The target is a fungal N-terminal domain-containing protein from Aspergillaceae.

Target sequence: MLQDRNFRLTMIDYNLKIEHAIERFAAAIEDALKDVQKGKEAIGVLWRYLKQSAEEYGPLSSNLLAIYKAMLANTEGWNVAFSNLRRQGVALQSALSQLCLAITELQRRVGIASRKEAVSTRLTIFHFYLALS

Starting binder sequence: MEKKIIKELIDVYSFVHDYVQEILENIEDDLEDSDIDSEKIKETIDFIFRRSKSTLKFIKKKGKK

Predicted starting complex, target first:
């Protein structure tokens, strides 16, 4: 009796910790994706500025041309790399969603499988919770 | 005249470079604080840091001529 109650209280605590960790992961990934988007926007503005600036000044000296080429090359590299970061973040977000669905389904199956036996245990946990409040 | 153009280019580029660096650091901090470990994300950010610093050094050296 005591071993069964302690085990079920431990399982409830694990479920709460798992839910909290999932929420924390989801928030962090979403914030990272917002930051990636901010970076992509700034990179795009710089790329357009550099292209327009180079065209406006016409024929470029070898020194100025080298500077533009280096800036544009790195800006294009940033664009590719931030697109990769976005793809990686979306993949993490999808994996987390799949994990949430799997955990929810597992909890549903455990509840169905133990419904009859859990009635007494759930009433005990419920009364314990009410005694604490 | 060309020196003035180069100075403006470096100022604008450096501002965006610093902003991108800050964004990448925030991403790293947020993921680390949440115990998210992605080797792919770490490798991508490290590559950006190294390439970006090399490019900025080259541009500033060219701009002092």
């Amino acid at each position: 009796m005591l071993q069964d109650r302690n085990f079920r209280l431990t399982m409830i605590d694990y479920n709460l910790k798992i839910e909290h960790a999932i929420e924390r992961f989801a928030a962090a990934i979403e914030d990272a994706l917002k930051d990636v988007q901010k970076g992509k926007e700034a990179i795009g503005v710089l790329w357009r500025y550099l292209k327009q600036s180079a065209e406006e000044y016409g024929p470029l000296s070898s020194n100025l041309l080298a500077i533009y080429k280096a800036m544009l090359a790195n800006t294009e590299g940033w664009n590719v790399a931030f697109s990769n970061l976005r793809r990686q973040g979306v993949a993490l977000q999808s994996a987390l969603s799949q994990l949430c669905l799997a955990i929810t389904e597992l909890q549903r199956r455990v509840g169905i499988a133990s419904r009859k036996e859990a009635v007494s245990t759930r009433l005990t946990i419920f009364h314990f919770y009410l005694a604490l409040s | 005249m060309e020196k003035k153009i180069i100075k403006e280019l470096i100022d604008v580029y450096s501002f965006v470079h610093d902003y991108v660096q800050e964004i990448l650091e925030n991403i790293e901090d947020d993921l680390e604080d949440s115990d998210i470990d992605s080797e792919k994300i770490k490798e991508t950010i490290d590559f950006i840091f190294r390439r970006s610093k090399s490019t900025l050094k080259f541009i500033k050296k060219k701009g002092k001529k």

All structures and effects on binding described here are computed, not measured.

## Design 1: D to N at position 30

In the binder's first helix, D30 lies close to the target's acidic D31 and D35. Mutating it to N is predicted to improve binding. N30 rests against target A28 and hydrogen-bonds to its backbone, while binder N26 gains a hydrogen bond to target D35. The amide probably helps by removing charge repulsion and supplying a hydrogen-bond donor of similar size. This design becomes the template, the basis for further mutations.

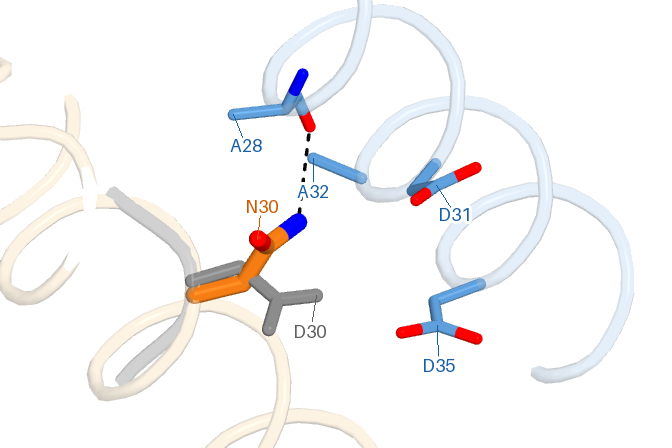
D (gray) to N (orange) at position 30, with target A28, D31, A32 and D35 in blue. Dashes in these pictures mark polar contacts in a single prediction; the discussion ignores those that don't recur across predictions.

## Design 2: N to R at position 26

Binder N26, which hydrogen-bonds to target D35, becomes R. Predicted binding is essentially unchanged, so the template stays. R26 forms a salt bridge with target D35 but also approaches target K38, and the attraction and repulsion may cancel.

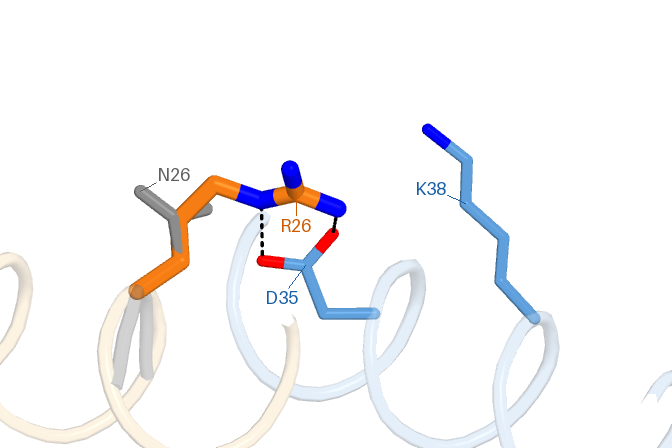
N to R at position 26, with target D35 and K38.

## Design 3: K to R at position 62

In the binder's second helix, K62 leans on target I67. With R here, the design is expected to bind about as well, and K is retained. R62 keeps that contact and adds a hydrogen bond to target N63, which may be worth little in competition with water.

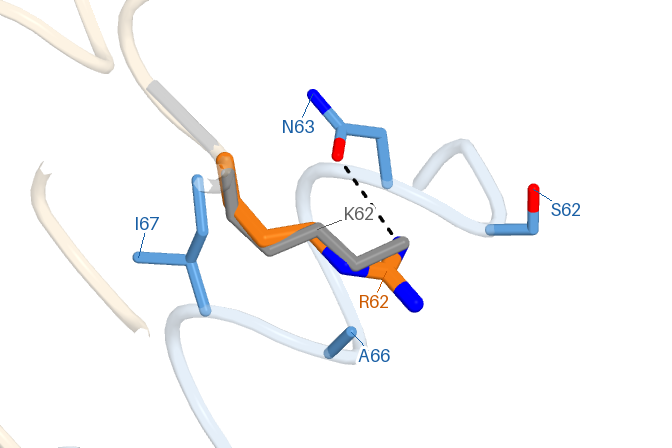
K to R at position 62, with target N63, A66 and I67.

## Design 4: I to T at position 48

The smaller, more polar T replaces I48, a second-helix residue touching target A81 and F82. Predicted binding is stronger, and this design becomes the template, carrying both N30 and T48.

T48 touches only A81, while binder S52, one turn along, gains a hydrogen bond to target N74. The smaller side chain may let the helix settle more favorably, although the contacts do not establish the cause.

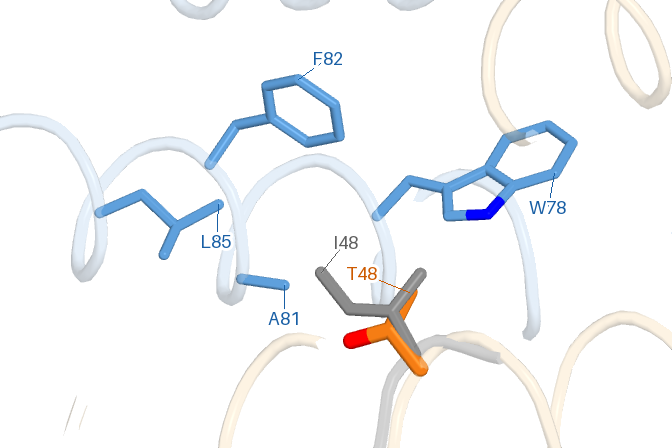
I to T at position 48, with target W78, A81, F82 and L85.

## Design 5: M to E at position 1

The binder's terminal M1, which has no lasting target contact, becomes E. The mutation is predicted to have little effect on binding and is not kept. E1 also finds no steady partner, which likely explains the indifference.

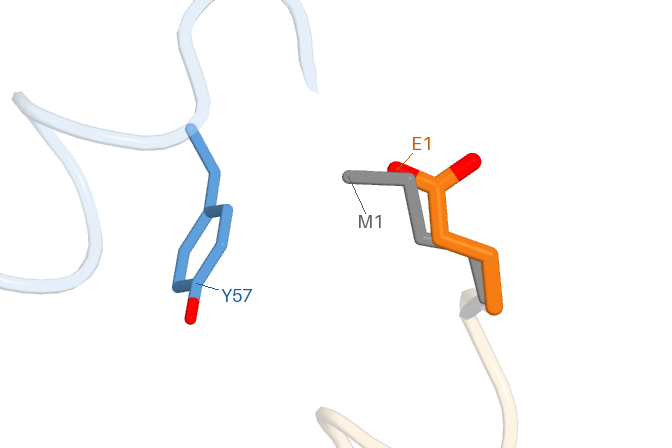
M to E at position 1, with target Y57.

## Design 6: F to I at position 58

F58, in the second helix, lies against target A70. Changing it to I leaves predicted binding about level, and the template keeps F. I58 makes no steady contact, while binder K62 picks up target A66. The ring's contact seems either minor or easily compensated.

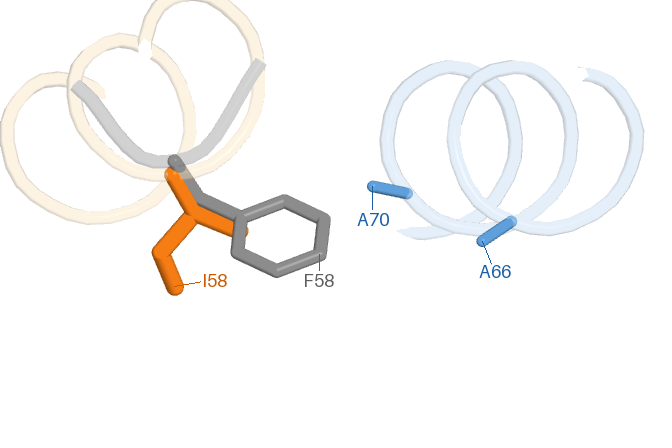
F to I at position 58, with target A66 and A70.

## Design 7: K to E at position 40

This mutation reverses the charge of binder K40, which touches target Q88. Expected binding is similar, and the template stands. E40 still touches Q88, although the backbone hydrogen bond between binder I41 and Q88 is lost. Neither the charge nor that bond appears decisive.

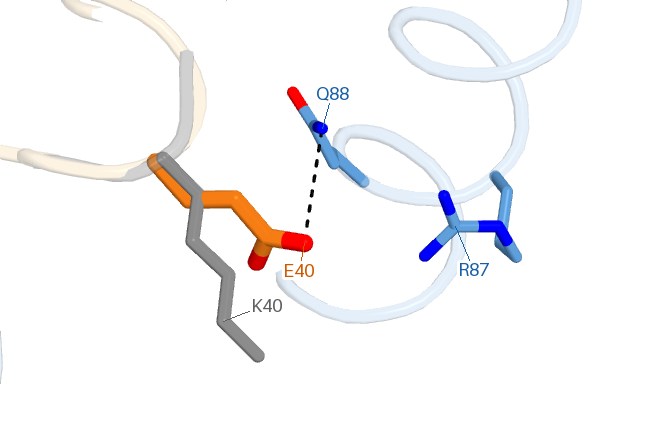
K to E at position 40, with target R87 and Q88.

## Design 8: R to K at position 51

Binder R51 lies over target G77, hydrogen-bonding to its backbone and to target N74. Substituting K is predicted to make little difference to binding, so R stays. K51 only grazes N74, and binder S52 loses its bond to that residue too. These hydrogen bonds apparently add little net stability.

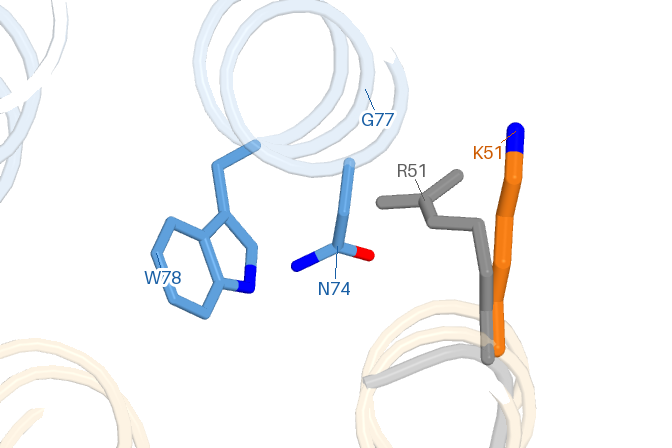
R to K at position 51, with target N74, G77 and W78.

## Design 9: D to G at position 35

The binder's own D35, in the loop between its helices, forms a salt bridge with target R24. With G in its place, predicted binding holds steady, and the template is unchanged. G35 just brushes target F25, binder N30 loses its bond to target A28, and binder F58 reaches target A66. The salt bridge seems dispensable.

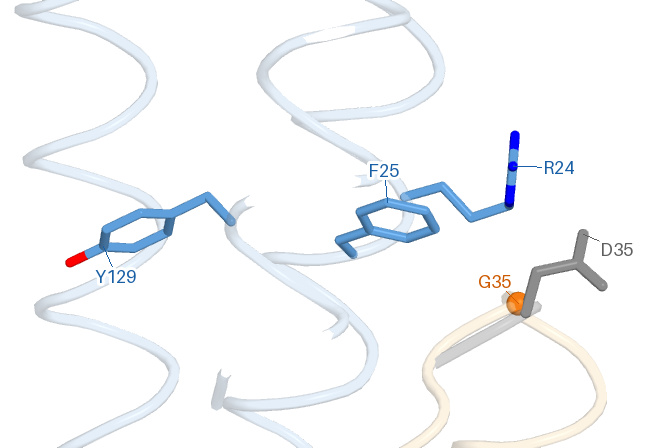
D to G at position 35, with target R24, F25 and Y129.

## Design 10: E to M at position 39

Hydrophobic M replaces E39, which begins the second helix and has no stable target contact. The design is expected to be an equivalent binder and is set aside. M39 also fails to engage the target, so its hydrophobicity probably goes unused.

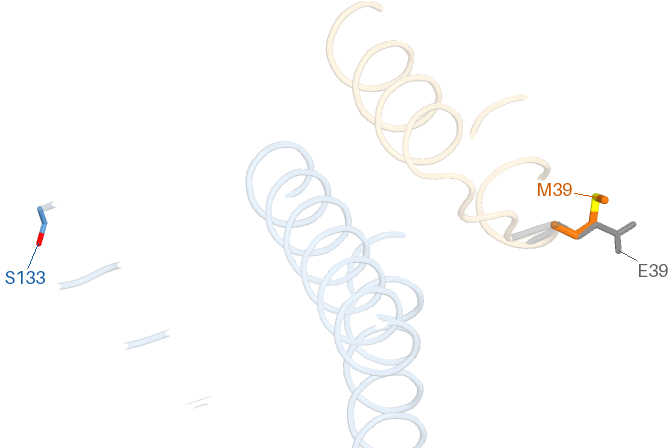
E to M at position 39, with target S133.

## Design 11: S to V at position 38

The binder's loop residue S38, also without a stable target contact, becomes V. This mutation is predicted to impair binding severely and is discarded.

V38 makes only glancing contact with target L92. Binder N30 and I41 lose their hydrogen bonds to target A28 and Q88, while binder F58 gains contact with target A66. Each bond has been lost separately without a predicted penalty, so the contacts offer no clear explanation. Serine often caps the start of a helix, and valine's side chain cannot, so the mutation may disturb the turn into the second helix.

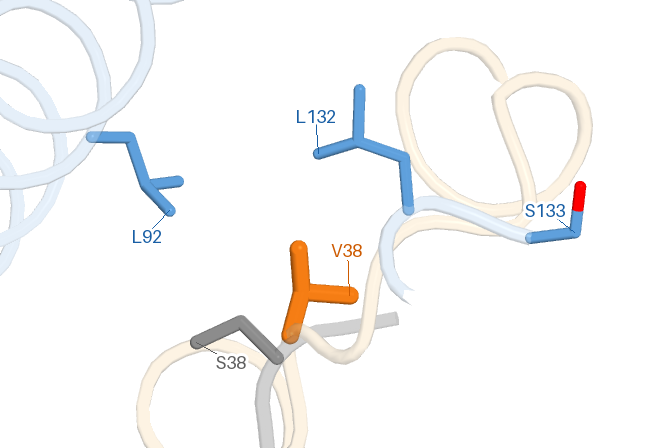
S to V at position 38, with target L92, L132 and S133.

## Design 12: Y to N at position 13

Y13, in the first helix, nestles against target L46, M71 and W78 and hydrogen-bonds to target N74. With N here, the design is expected to be a weaker binder, and the template keeps Y.

N13 retains only the M71 contact, and binder S52 loses its bonds to N74 and W78. Binder L9 trades target Y49 for I67, while binder V16 and F58 gain target W78 and A66, respectively. These adjustments probably cannot replace a large ring that fills a hydrophobic space and also reaches a polar partner.

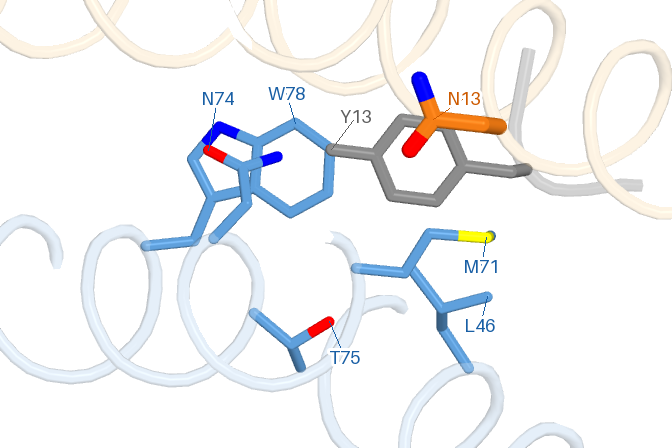
Y to N at position 13, with target L46, M71, N74 and W78.

## Design 13: D to T at position 33

Near the end of the first helix, D33 has only marginal contact with target R24. Mutation to T leaves predicted binding much the same and is not adopted. T33 has no steady partner, and binder L31 loses contact with target A28, suggesting that both contacts are minor.

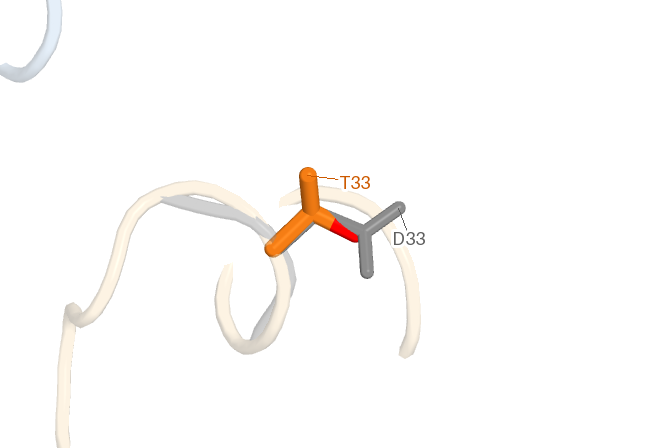
D to T at position 33, with no target residue near enough to draw.

## Design 14: R to I at position 51

Nonpolar I replaces binder R51, the hydrogen-bond partner of target N74 and G77. No appreciable change in binding is predicted, and R remains. Like K before it, I51 merely skims N74, and binder S52 loses its bond there. Even the positive charge appears unnecessary.

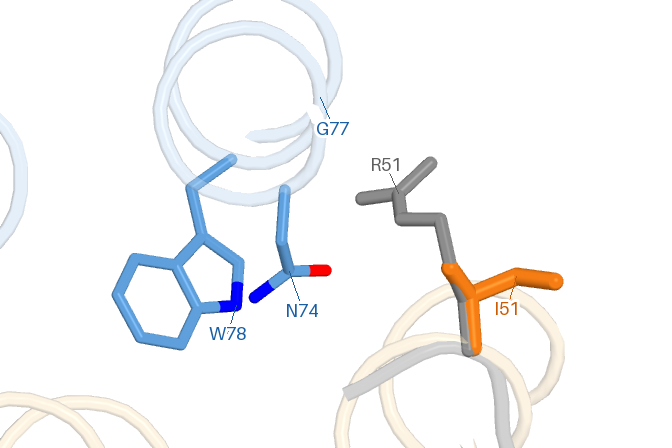
R to I at position 51, with target N74, G77 and W78.

## Design 15: I to V at position 6

Binder I6, which sits against target I67, is shortened to V. Predicted binding is comparable, so the template stays. V6 still reaches I67, which probably makes the missing carbon unimportant.

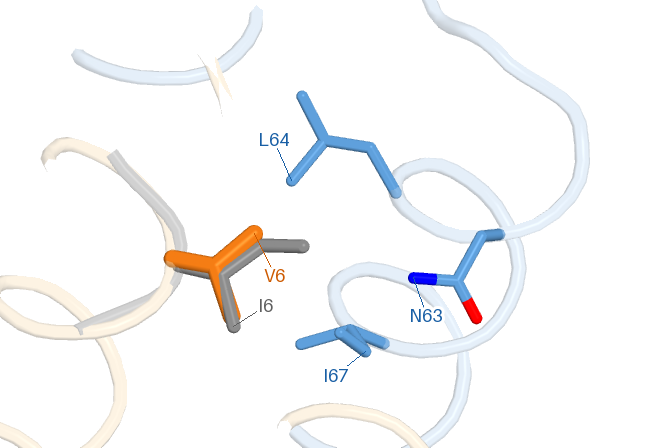
I to V at position 6, with target N63, L64 and I67.

## Design 16: E to D at position 2

Binder E2 hydrogen-bonds to target S61 and touches target L64. The shorter D is predicted to be neutral for binding and is not carried forward. D2 preserves the hydrogen bond but gives up L64, apparently at little cost.

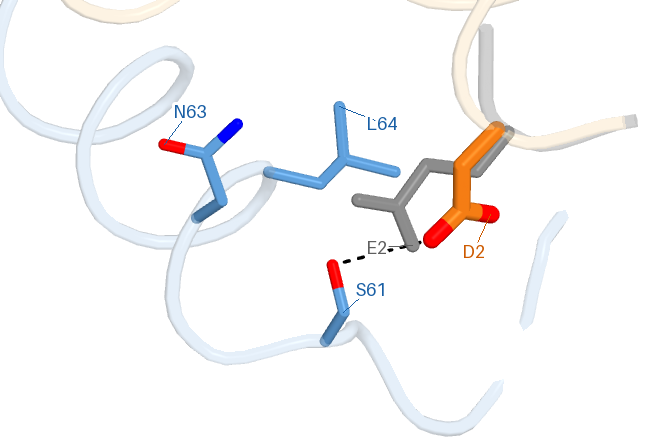
E to D at position 2, with target S61, N63 and L64.

## Design 17: S to G at position 52

Mutation to G removes the side chain of binder S52, which rests on target W78 and hydrogen-bonds to it and to target N74. Expected binding scarcely moves, and the template keeps S. G52 has only faint contact with N74. This tolerance suggests that the S52 hydrogen bonds are not the main reason for the outcomes at positions 48 and 13.

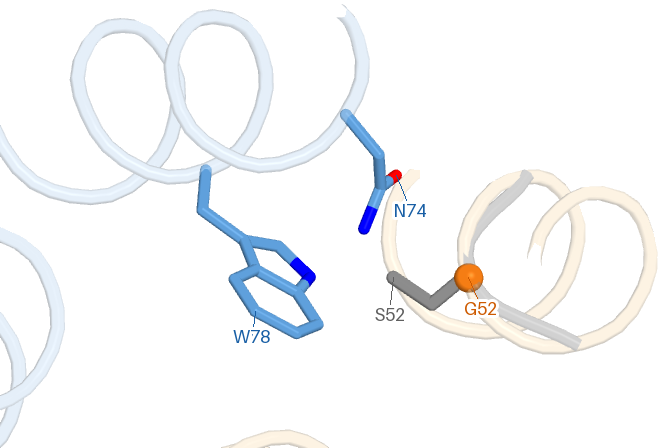
S to G at position 52, with target N74 and W78.

## What this target wants from a binder

The best design is design 4, which combines D to N at position 30 with I to T at position 48. Its predicted binding is far stronger than that of the starting binder, and its interface is modelled with confidence.

Final sequence: MEKKIIKELIDVYSFVHDYVQEILENIEDNLEDSDIDSEKIKETIDFTFRRSKSTLKFIKKKGKK

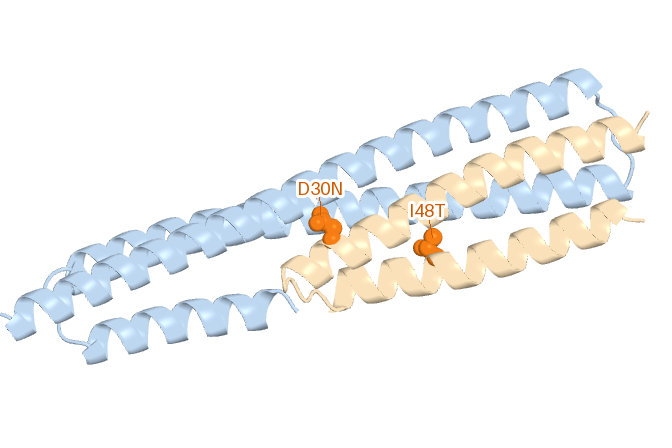
The final complex, with the target pale blue, the binder pale orange and the mutated side chains as orange spheres.

The predictions favor two helices presenting a largely hydrophobic face. Binder Y13 appears to be an anchor, with a large aromatic ring preferred over a small amide against target L46, M71 and W78. Binder L9 covers target Y49, Y68 and M71; binder V20, I23 and L24 gather around target F82; and binder I41 and I45 meet target L85. These supporting positions are not tested by mutation.

The predictions also favor neutral N over acidic D at position 30, beside the target's D31 and D35, and T over the bulkier I at position 48. They argue for keeping S at position 38 and avoiding V there, probably for the sake of the binder's own shape. Binder positions 26, 35, 51, 52 and 62 tolerate the changes tried, so a modelled hydrogen bond or salt bridge is not enough to show that a residue matters.